# Minibinder mutations against a DUF3575 domain-containing protein

Target, a DUF3575 domain-containing protein from Sphingobacteriaceae: MRFEIEADPIAYILNGYSLHLGLTHGQWRHSIGTFAIDQPGFFLPNEAFDVFSRGVDLKTDYLFNKRKDGFFIGVQANYTWDRIEQGSSFSKATGGLNIGPRIGYRFFFNKKLEEAKGFYMAPWATYSYSTNTEVLNHEGEEYRPSSWFLFPTFHVGWRF

Starting binder, 91 residues: MTRKERKKKRDKKVDLIERFYQALLDILTDYLEDDDHDDDDDDGEPALLFLRLWVDLNLSQFDSYRKRRKRDDDDSDRDDDDDRRRRRRRR

Predicted complex (target, then binder):
Amino acid sequence: MRFEIEADPIAYILNGYSLHLGLTHGQWRHSIGTFAIDQPGFFLPNEAFDVFSRGVDLKTDYLFNKRKDGFFIGVQANYTWDRIEQGSSFSKATGGLNIGPRIGYRFFFNKKLEEAKGFYMAPWATYSYSTNTEVLNHEGEEYRPSSWFLFPTFHVGWRF
Amino acid sequence: MTRKERKKKRDKKVDLIERFYQALLDILTDYLEDDDHDDDDDDGEPALLFLRLWVDLNLSQFDSYRKRRKRDDDDSDRDDDDDRRRRRRRR
Repeated sequence: MRFEIEADPIAYILNGYSLHLGLTHGQWRHSIGTFAIDQPGFFLPNEAFDVFSRGVDLKTDYLFNKRKDGFFIGVQANYTWDRIEQGSSFSKATGGLNIGPRIGYRFFFNKKLEEAKGFYMAPWATYSYSTNTEVLNHEGEEYRPSSWFLFPTFHVGWRF
Repeated sequence: MTRKERKKKRDKKVDLIERFYQALLDILTDYLEDDDHDDDDDDGEPALLFLRLWVDLNLSQFDSYRKRRKRDDDDSDRDDDDDRRRRRRRR
């Protein structure tokens, strides 16, 4: 049984945070985490709006390699709270559950060790369903989020 | 903060994220191409393929965003185009 601490560095670039705690036991990995981001323009359905998102997150992954590195698949579920703003005159809070499969690869940099531990980088992607699809209209602009979204990112971490 | 200033801040953040992803690609490519680490590593080719697909996915999102921005900028520059035509001299 090994513990992991993990974060998304992009979240810190986006004026937020990312902290996830993981547990690897057998061929399974489970994690719980929290995050916040100022959503970047390429994820916004309409750039006239500013969206700050916070959330809590659960992930469960199957690790294919016996060394417990490399490819993994899994599912993730998170609840997000979004604050949607347009200028100083409009502010709306929404929220919802997001759930979907994920795939990734965990690169451990200390290959001399028999067990995969220490520093790693893990590019991954999810294709998730969001229950937070409320349509908002303000000053002729429409905010219409998609029910399904593709989210590629990466995490860095340390396995103890 | 004005709309234009917000747009500029977002653009700087997207550029920073893209630079960070390029650095990540370089680091992991060097890691995967290091012969000293990979003599008995059977995951090198599939890992590199996954990394390339993951990067292509991210770059595709950035390209789509830039095309939308160019379209929006072109629409907002309509008056500037009129000003340029007025400034152009007749022969």

The binder laid two helices across a largely hydrophobic site. Target strands contributed Phe107, Met121, Pro123, Pro152 and Phe154, target helices added Ile10, Leu14 and Phe42, and acidic Asp38, Glu47 and Asp50 lay at one end. All structures and outcomes here were predicted by a model, not measured, so real binding may differ.

Each mutant was built on the running best, initially the starting binder, and compared with it. Mutated positions always belong to the binder.

## p.Ile17Leu, p.Gln61Leu, p.Arg68His

Ile17 rested against target Ile10 and Leu14, Gln61 met target Pro152, and Arg68 grazed target Gly41 and Phe42. Replacing them with Leu, Leu and His gave a far poorer predicted binder. The model could not place it reliably, leaving the cause unresolved.

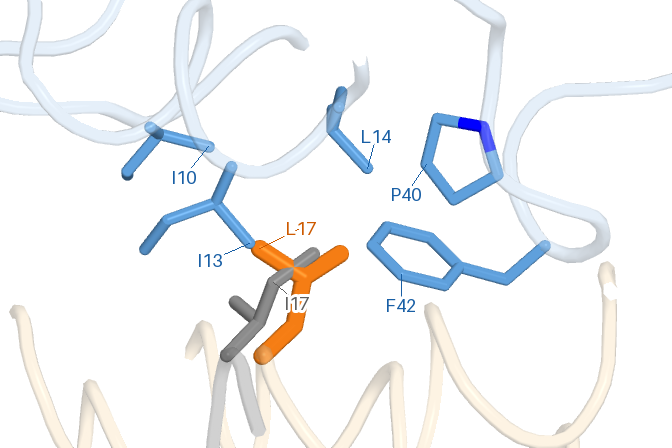
Close-up of p.Ile17Leu (old side chain gray, new orange) with target Ile10, Leu14 and Phe42 in blue. These views use one predicted model apiece and draw its polar contacts as dashes; a bond that most other predictions lack is treated as absent in the text.

## p.Lys13Arg, p.Trp54Gly

Lys13 formed a salt bridge with target Asp38. Trp54, in the second helix, covered target Pro123, Trp124, Thr153 and Phe154 and hydrogen-bonded to the backbone there. The predicted effect of Arg13 with Gly54 was strongly negative, and no dependable complex emerged. Glycine is the likelier cause, since it removes a large nonpolar surface and tends to destabilize helices.

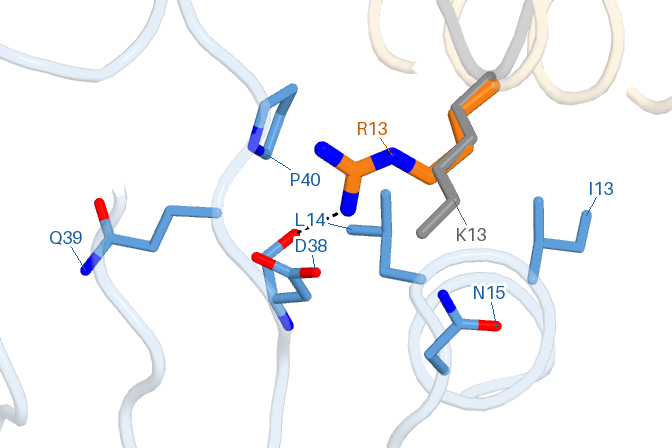
p.Lys13Arg beside target Asn15, Asp38 and Pro40.

## p.Asp43Thr, p.Tyr65Phe

Loop residue Asp43 hydrogen-bonded to target Asn65, while Tyr65 lay against target Gly41, Phe42 and Glu47. The mutant with Thr43 and Phe65 was inferior by the score. Phe65 kept those neighbors, but Thr43 only brushed target Tyr105, and binder Lys13 lost its salt bridge. The missing polar contacts may explain the decline.

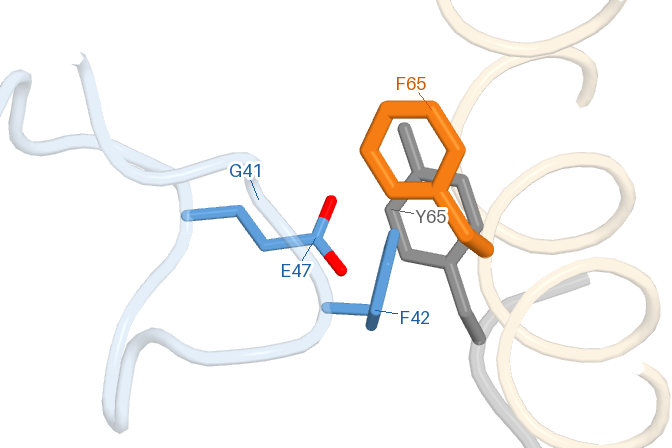
p.Tyr65Phe with target Gly41, Phe42 and Glu47.

## p.Phe20Gln, p.Asn58Ile

Phe20 sat among target Pro9, Ile10, Ile13 and Phe154, and Asn58 touched target Pro152. Gln20 and Ile58 together were predicted to weaken binding greatly. The binder's placement became uncertain. A polar amide probably suits that nonpolar cluster badly, although Ile58 may have contributed.

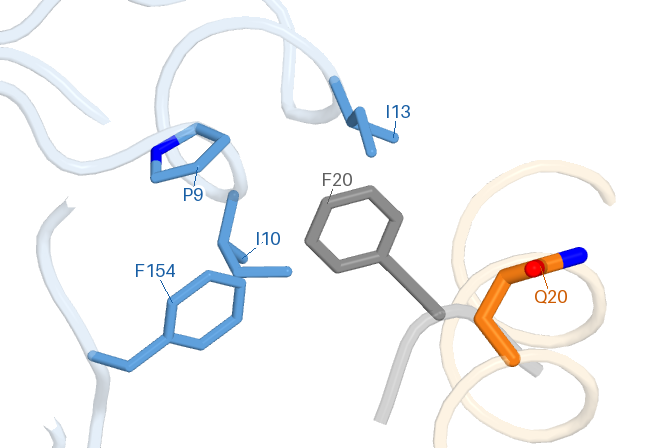
p.Phe20Gln among target Pro9, Ile10, Ile13 and Phe154.

## p.Asp43Asn, p.Trp54Gly, p.Tyr65Phe

These mutations altered Asp43, which bonded to target Asn65, Trp54 over target Pro123, and Tyr65 beside target Phe42. The mutant was far inferior by the score and had no trustworthy docked structure. Losing the tryptophan ring was again the most plausible cause, the other substitutions being conservative.

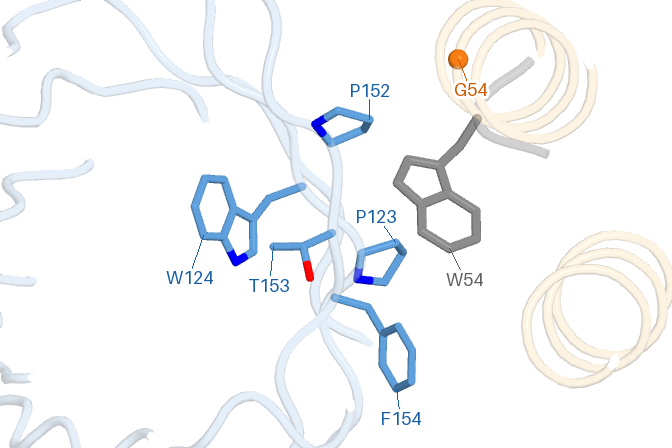
p.Trp54Gly over target Pro123, Trp124, Thr153 and Phe154.

## p.Ile17Val, p.Tyr65Phe

Ile17, against target Ile10 and Leu14, was shortened, and Tyr65, against target Gly41, Phe42 and Glu47, lost its hydroxyl. The predicted effect was negative. Val17 kept its partners and added target Ile13, but Phe65 left target Gly41, and binder Ala47 and Trp54 parted from target Phe107 and Trp124, respectively. This suggests looser seating of the second helix.

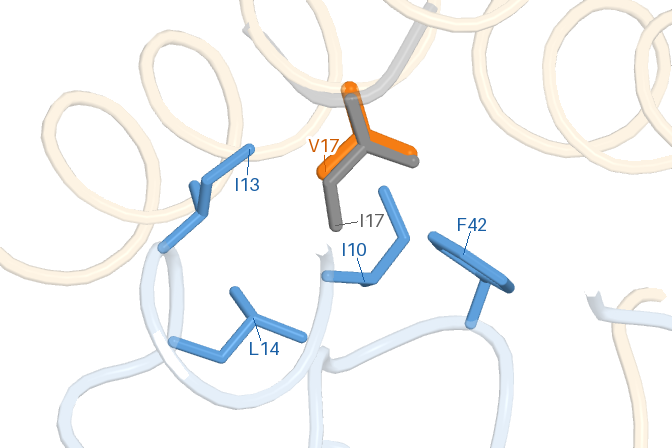
p.Ile17Val near target Ile10, Ile13, Leu14 and Phe42.

## p.Lys13Gln, p.Leu24Tyr

Lys13 paired with target Asp38, and Leu24 contacted target Met121 and Phe154. With Gln13 and Tyr24, the mutant was a better predicted binder and became the running best.

Gln13 gave up the salt bridge. Tyr24 kept the leucine's contacts, reached target Pro123 and hydrogen-bonded to the backbone of target Ala122 and His155. Binder Arg10 also gained a salt bridge to target Glu47. A ring tipped with a hydroxyl plausibly suits nonpolar strands with accessible backbone, but neither mutation was tested alone.

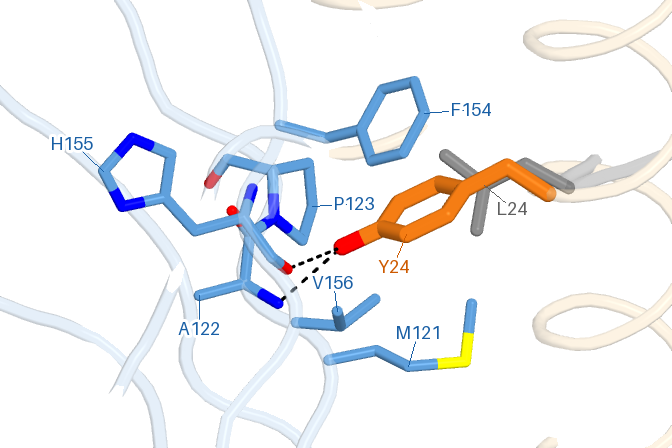
p.Leu24Tyr with target Met121, Ala122, Pro123, Phe154 and His155.

## p.Tyr24Met, p.Tyr31His, p.Trp54Gly

Tyr24 bonded to the backbone of target Ala122 and His155, Tyr31 lay along target Phe107, Phe108, Phe109 and Lys111, and Trp54 covered target Pro123, Thr153 and Phe154. Substituting Met, His and Gly was predicted to weaken binding. Met24 and His31 retained some packing but no hydrogen bonds, and Gly54 made no lasting contact. Reduced coverage of the strands was the likely cost.

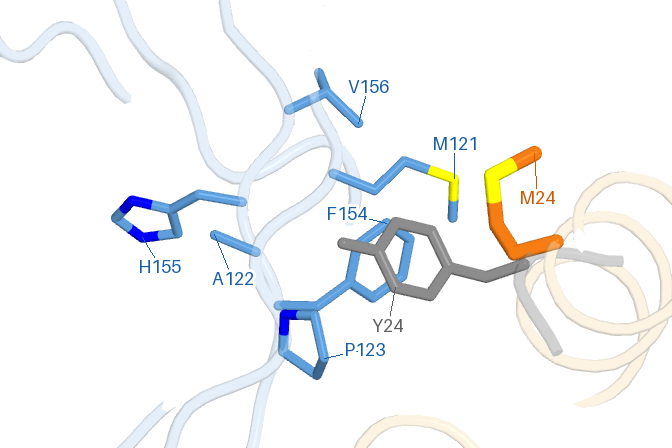
p.Tyr24Met with target Met121, Ala122, Phe154 and His155.

## p.Tyr24Leu, p.Leu28Ala

Tyr24 touched target Met121, Pro123 and Phe154, and Leu28 spanned target Phe107, Phe109, Met121 and Pro123. Shrinking both left predicted binding about the same, and the running best was retained. Leu24 lost the backbone hydrogen bonds and Ala28 reached only target Phe107. Those lost contacts were apparently dispensable here.

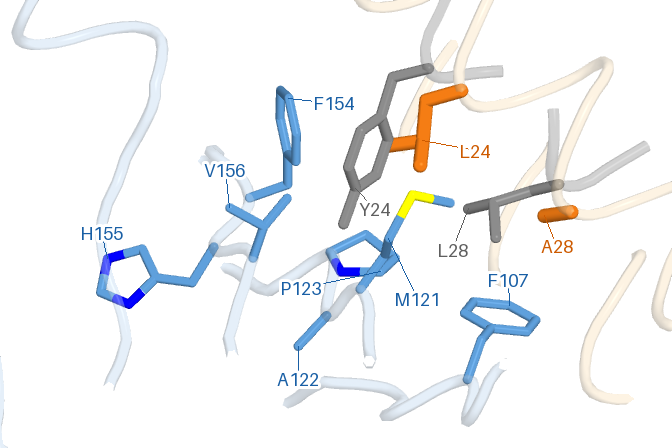
p.Tyr24Leu and p.Leu28Ala near target Phe107, Met121, Pro123 and Phe154.

## p.Gln13Arg, p.Phe50Tyr

Gln13 skimmed target Leu14, Asn15 and Pro40, while Phe50 lay on target Ile103, Gly104, Tyr105 and Pro123. Arg13 with Tyr50 made a poorer predicted binder. Yet Arg13 restored the salt bridge to target Asp38, and Tyr50, trading target Ile103 for Phe71, hydrogen-bonded to the backbone of Pro123. The contacts did not explain the decline.

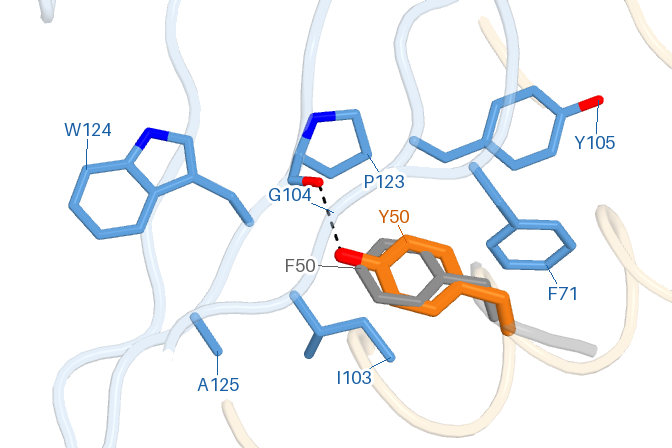
p.Phe50Tyr with target Phe71, Ile103, Tyr105 and Pro123.

## p.Phe50Leu, p.Tyr65Asn

Phe50 covered target Ile103 to Tyr105 and Pro123. Tyr65 met target Gly41 and Phe42 and, in this background, hydrogen-bonded to target Glu47. Exchanging the rings for Leu and Asn had a large negative predicted effect. Leu50 merely grazed target Phe71, and Asn65 kept only target Phe42. The smaller side chains probably could not span these surfaces.

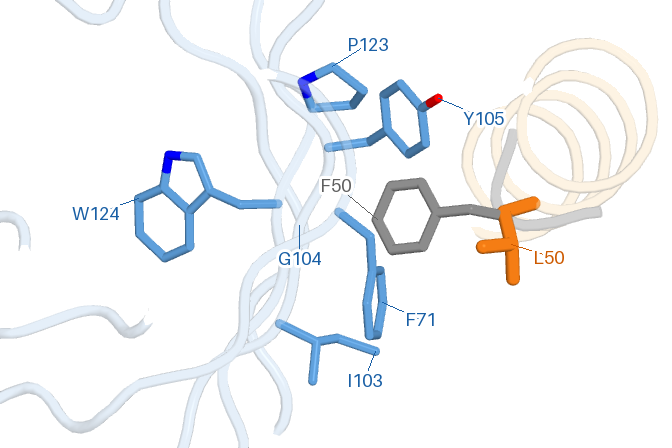
p.Phe50Leu with target Phe71, Ile103, Tyr105 and Pro123.

## p.Lys7Tyr, p.Arg10Lys

Lys7 had no persistent partner. Arg10 formed salt bridges with target Glu47 and Asp50 and bonded to the backbone of target Glu47 and Phe49. The Tyr7, Lys10 mutant was superior by the score and became the running best.

Tyr7 settled against target Glu47 and Ala48. Lys10 lost the Glu47 salt bridge but kept the other bonds and touched target Leu44. The pair may have added packing on this loop while still complementing its charge.

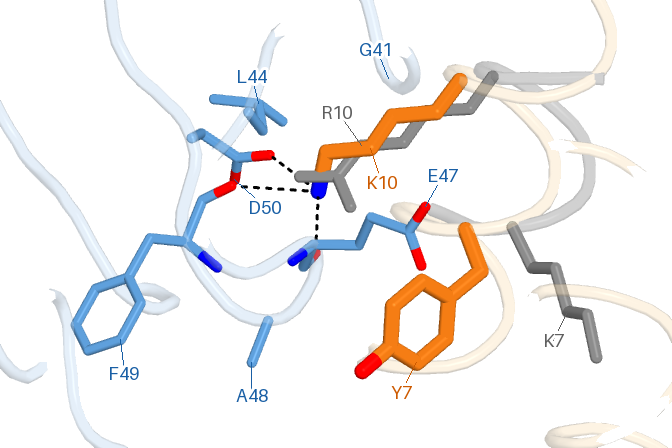
p.Lys7Tyr and p.Arg10Lys beside target Leu44, Glu47, Ala48, Phe49 and Asp50.

## p.Lys9Arg, p.Tyr65Phe

Lys9 now paired with target Asp38, and Tyr65 still lay against target Gly41, Phe42 and Glu47. Arg9 with Phe65 was predicted to weaken binding. Arg9 bridged both target Asp38 and Asp50, and Phe65 kept its neighbors. However, binder Tyr7 left target Glu47 and Ala48, and binder Lys10 left target Leu44. The extra charge pairing perhaps failed to offset that lost packing.

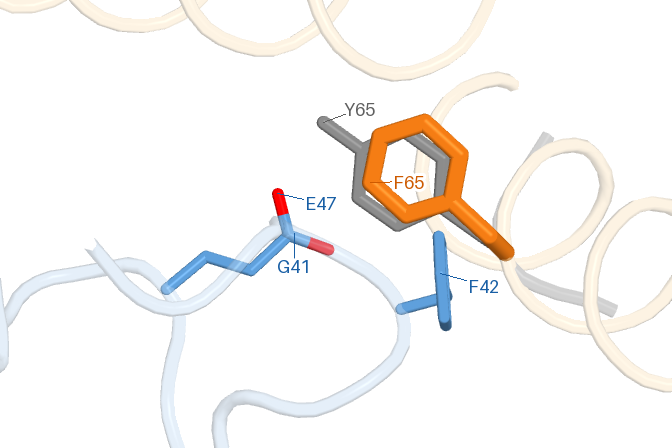
p.Tyr65Phe against target Gly41, Phe42 and Glu47.

## p.Ile17Val, p.Trp54Gly

Ile17 reached target Ile10, Leu14, Pro40 and Phe42, while Trp54 covered target Pro123, Thr153 and Phe154. Trimming both gave a much poorer predicted binder. Val17 retained only target Ile10 and Leu14, Gly54 scarcely reached target Pro152, and binder Tyr24 lost its backbone hydrogen bonds. Removing nonpolar bulk from both helices likely left gaps.

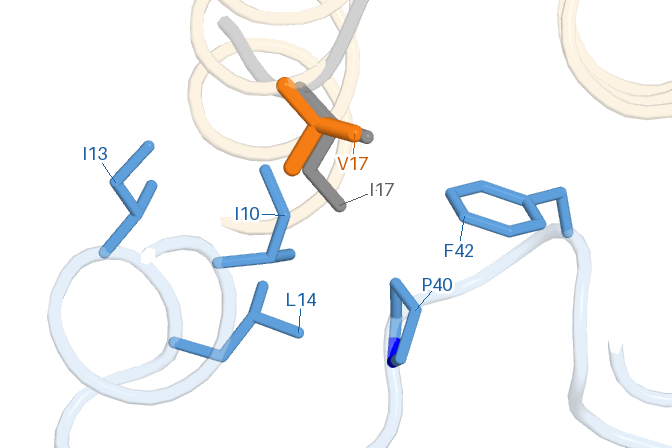
p.Ile17Val with target Ile10, Leu14, Pro40 and Phe42.

## p.Tyr24Leu, p.Trp54Ile, p.Asp72Arg

Tyr24 and Trp54 both lay on target Pro123 and Phe154 and bonded to nearby backbone. Asp72 sat close to the like charge of target Glu47. The predicted effect of Leu24, Ile54 and Arg72 was positive, and this mutant became the running best.

Leu24 touched only target Phe154. Ile54 made no hydrogen bonds but, unlike glycine, covered target Pro123, Trp124, Pro152 and Thr153. Arg72 formed salt bridges with target Glu47 and Glu141 and a hydrogen bond with target Asn46. Turning repulsion into attraction is a plausible explanation, though the charge reversal was never isolated.

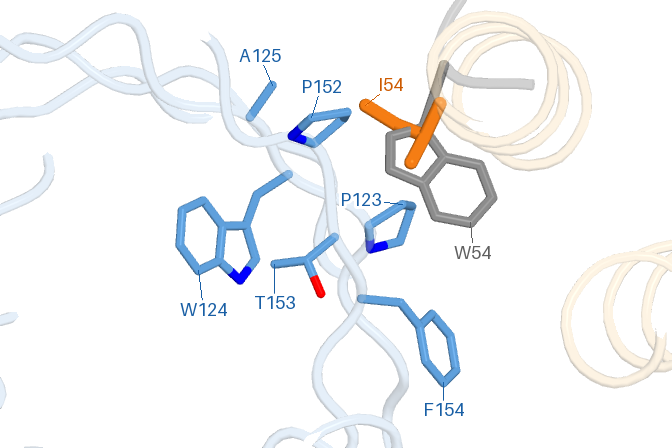
p.Trp54Ile over target Pro123, Trp124, Pro152 and Thr153.

## p.Arg6His, p.Leu25Thr

Arg6 formed a salt bridge with target Asp50, and Leu25 had no regular target contact. His6 with Thr25 was roughly level by the score and was not carried forward. His6 hydrogen-bonded to target Asp50 and the backbone of Glu47, while Thr25 stayed uninvolved. Binder Lys10 shifted toward target Asp38 and Gln39, so polar gains and losses may have cancelled.

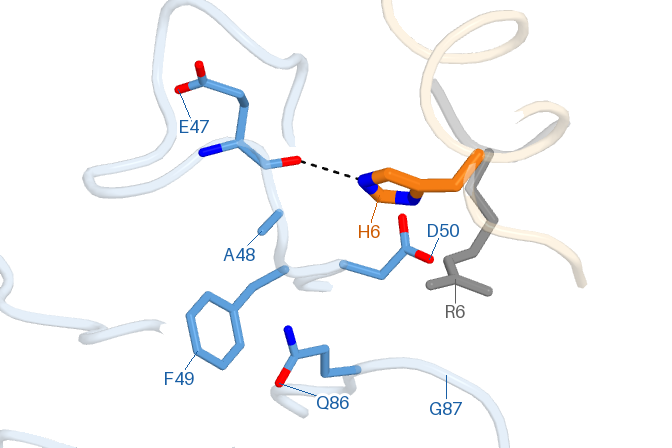
p.Arg6His near target Glu47, Ala48 and Asp50.

## What the predictions favor

The overall best carried p.Lys7Tyr, p.Arg10Lys, p.Lys13Gln, p.Trp54Ile and p.Asp72Arg, with position 24 back at leucine. It was a far better predicted binder than the start, with a confidently modelled interface.

Final binder: MTRKERYKKKDKQVDLIERFYQALLDILTDYLEDDDHDDDDDDGEPALLFLRLIVDLNLSQFDSYRKRRKRRDDDSDRDDDDDRRRRRRRR

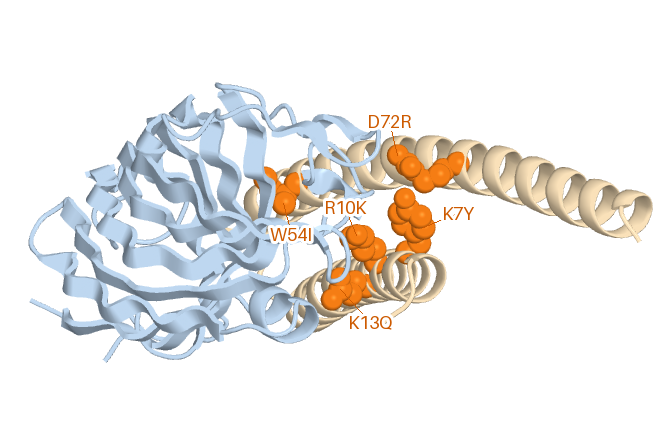
The final complex, with the target pale blue, the binder pale orange and side chains differing from the start as orange spheres.

Although every mutant combined changes, the predictions favored a nonpolar center: binder Ile17 and Phe20 against target Ile10 and its neighbors, Phe50 on target Tyr105 and Pro123, and Ile or Trp at binder position 54. Binder Tyr31 covered target Phe107 and Phe109, and Tyr65 covered target Phe42. Binder position 24 accepted Leu or Tyr, and position 28 tolerated Ala.

At the acidic end, the predictions favored basic binder side chains, with Lys10 facing target Asp50 and Arg72 facing target Glu47 and Glu141, alongside Tyr7 on the target loop and neutral Gln13.

Every mutant with Gly54, Gln20, Val17, or a replacement for binder Phe50 or Tyr65 was a poorer predicted binder, so these are the changes to avoid. Extra salt bridges and hydrogen bonds did not reliably improve predicted binding, particularly when packing was lost.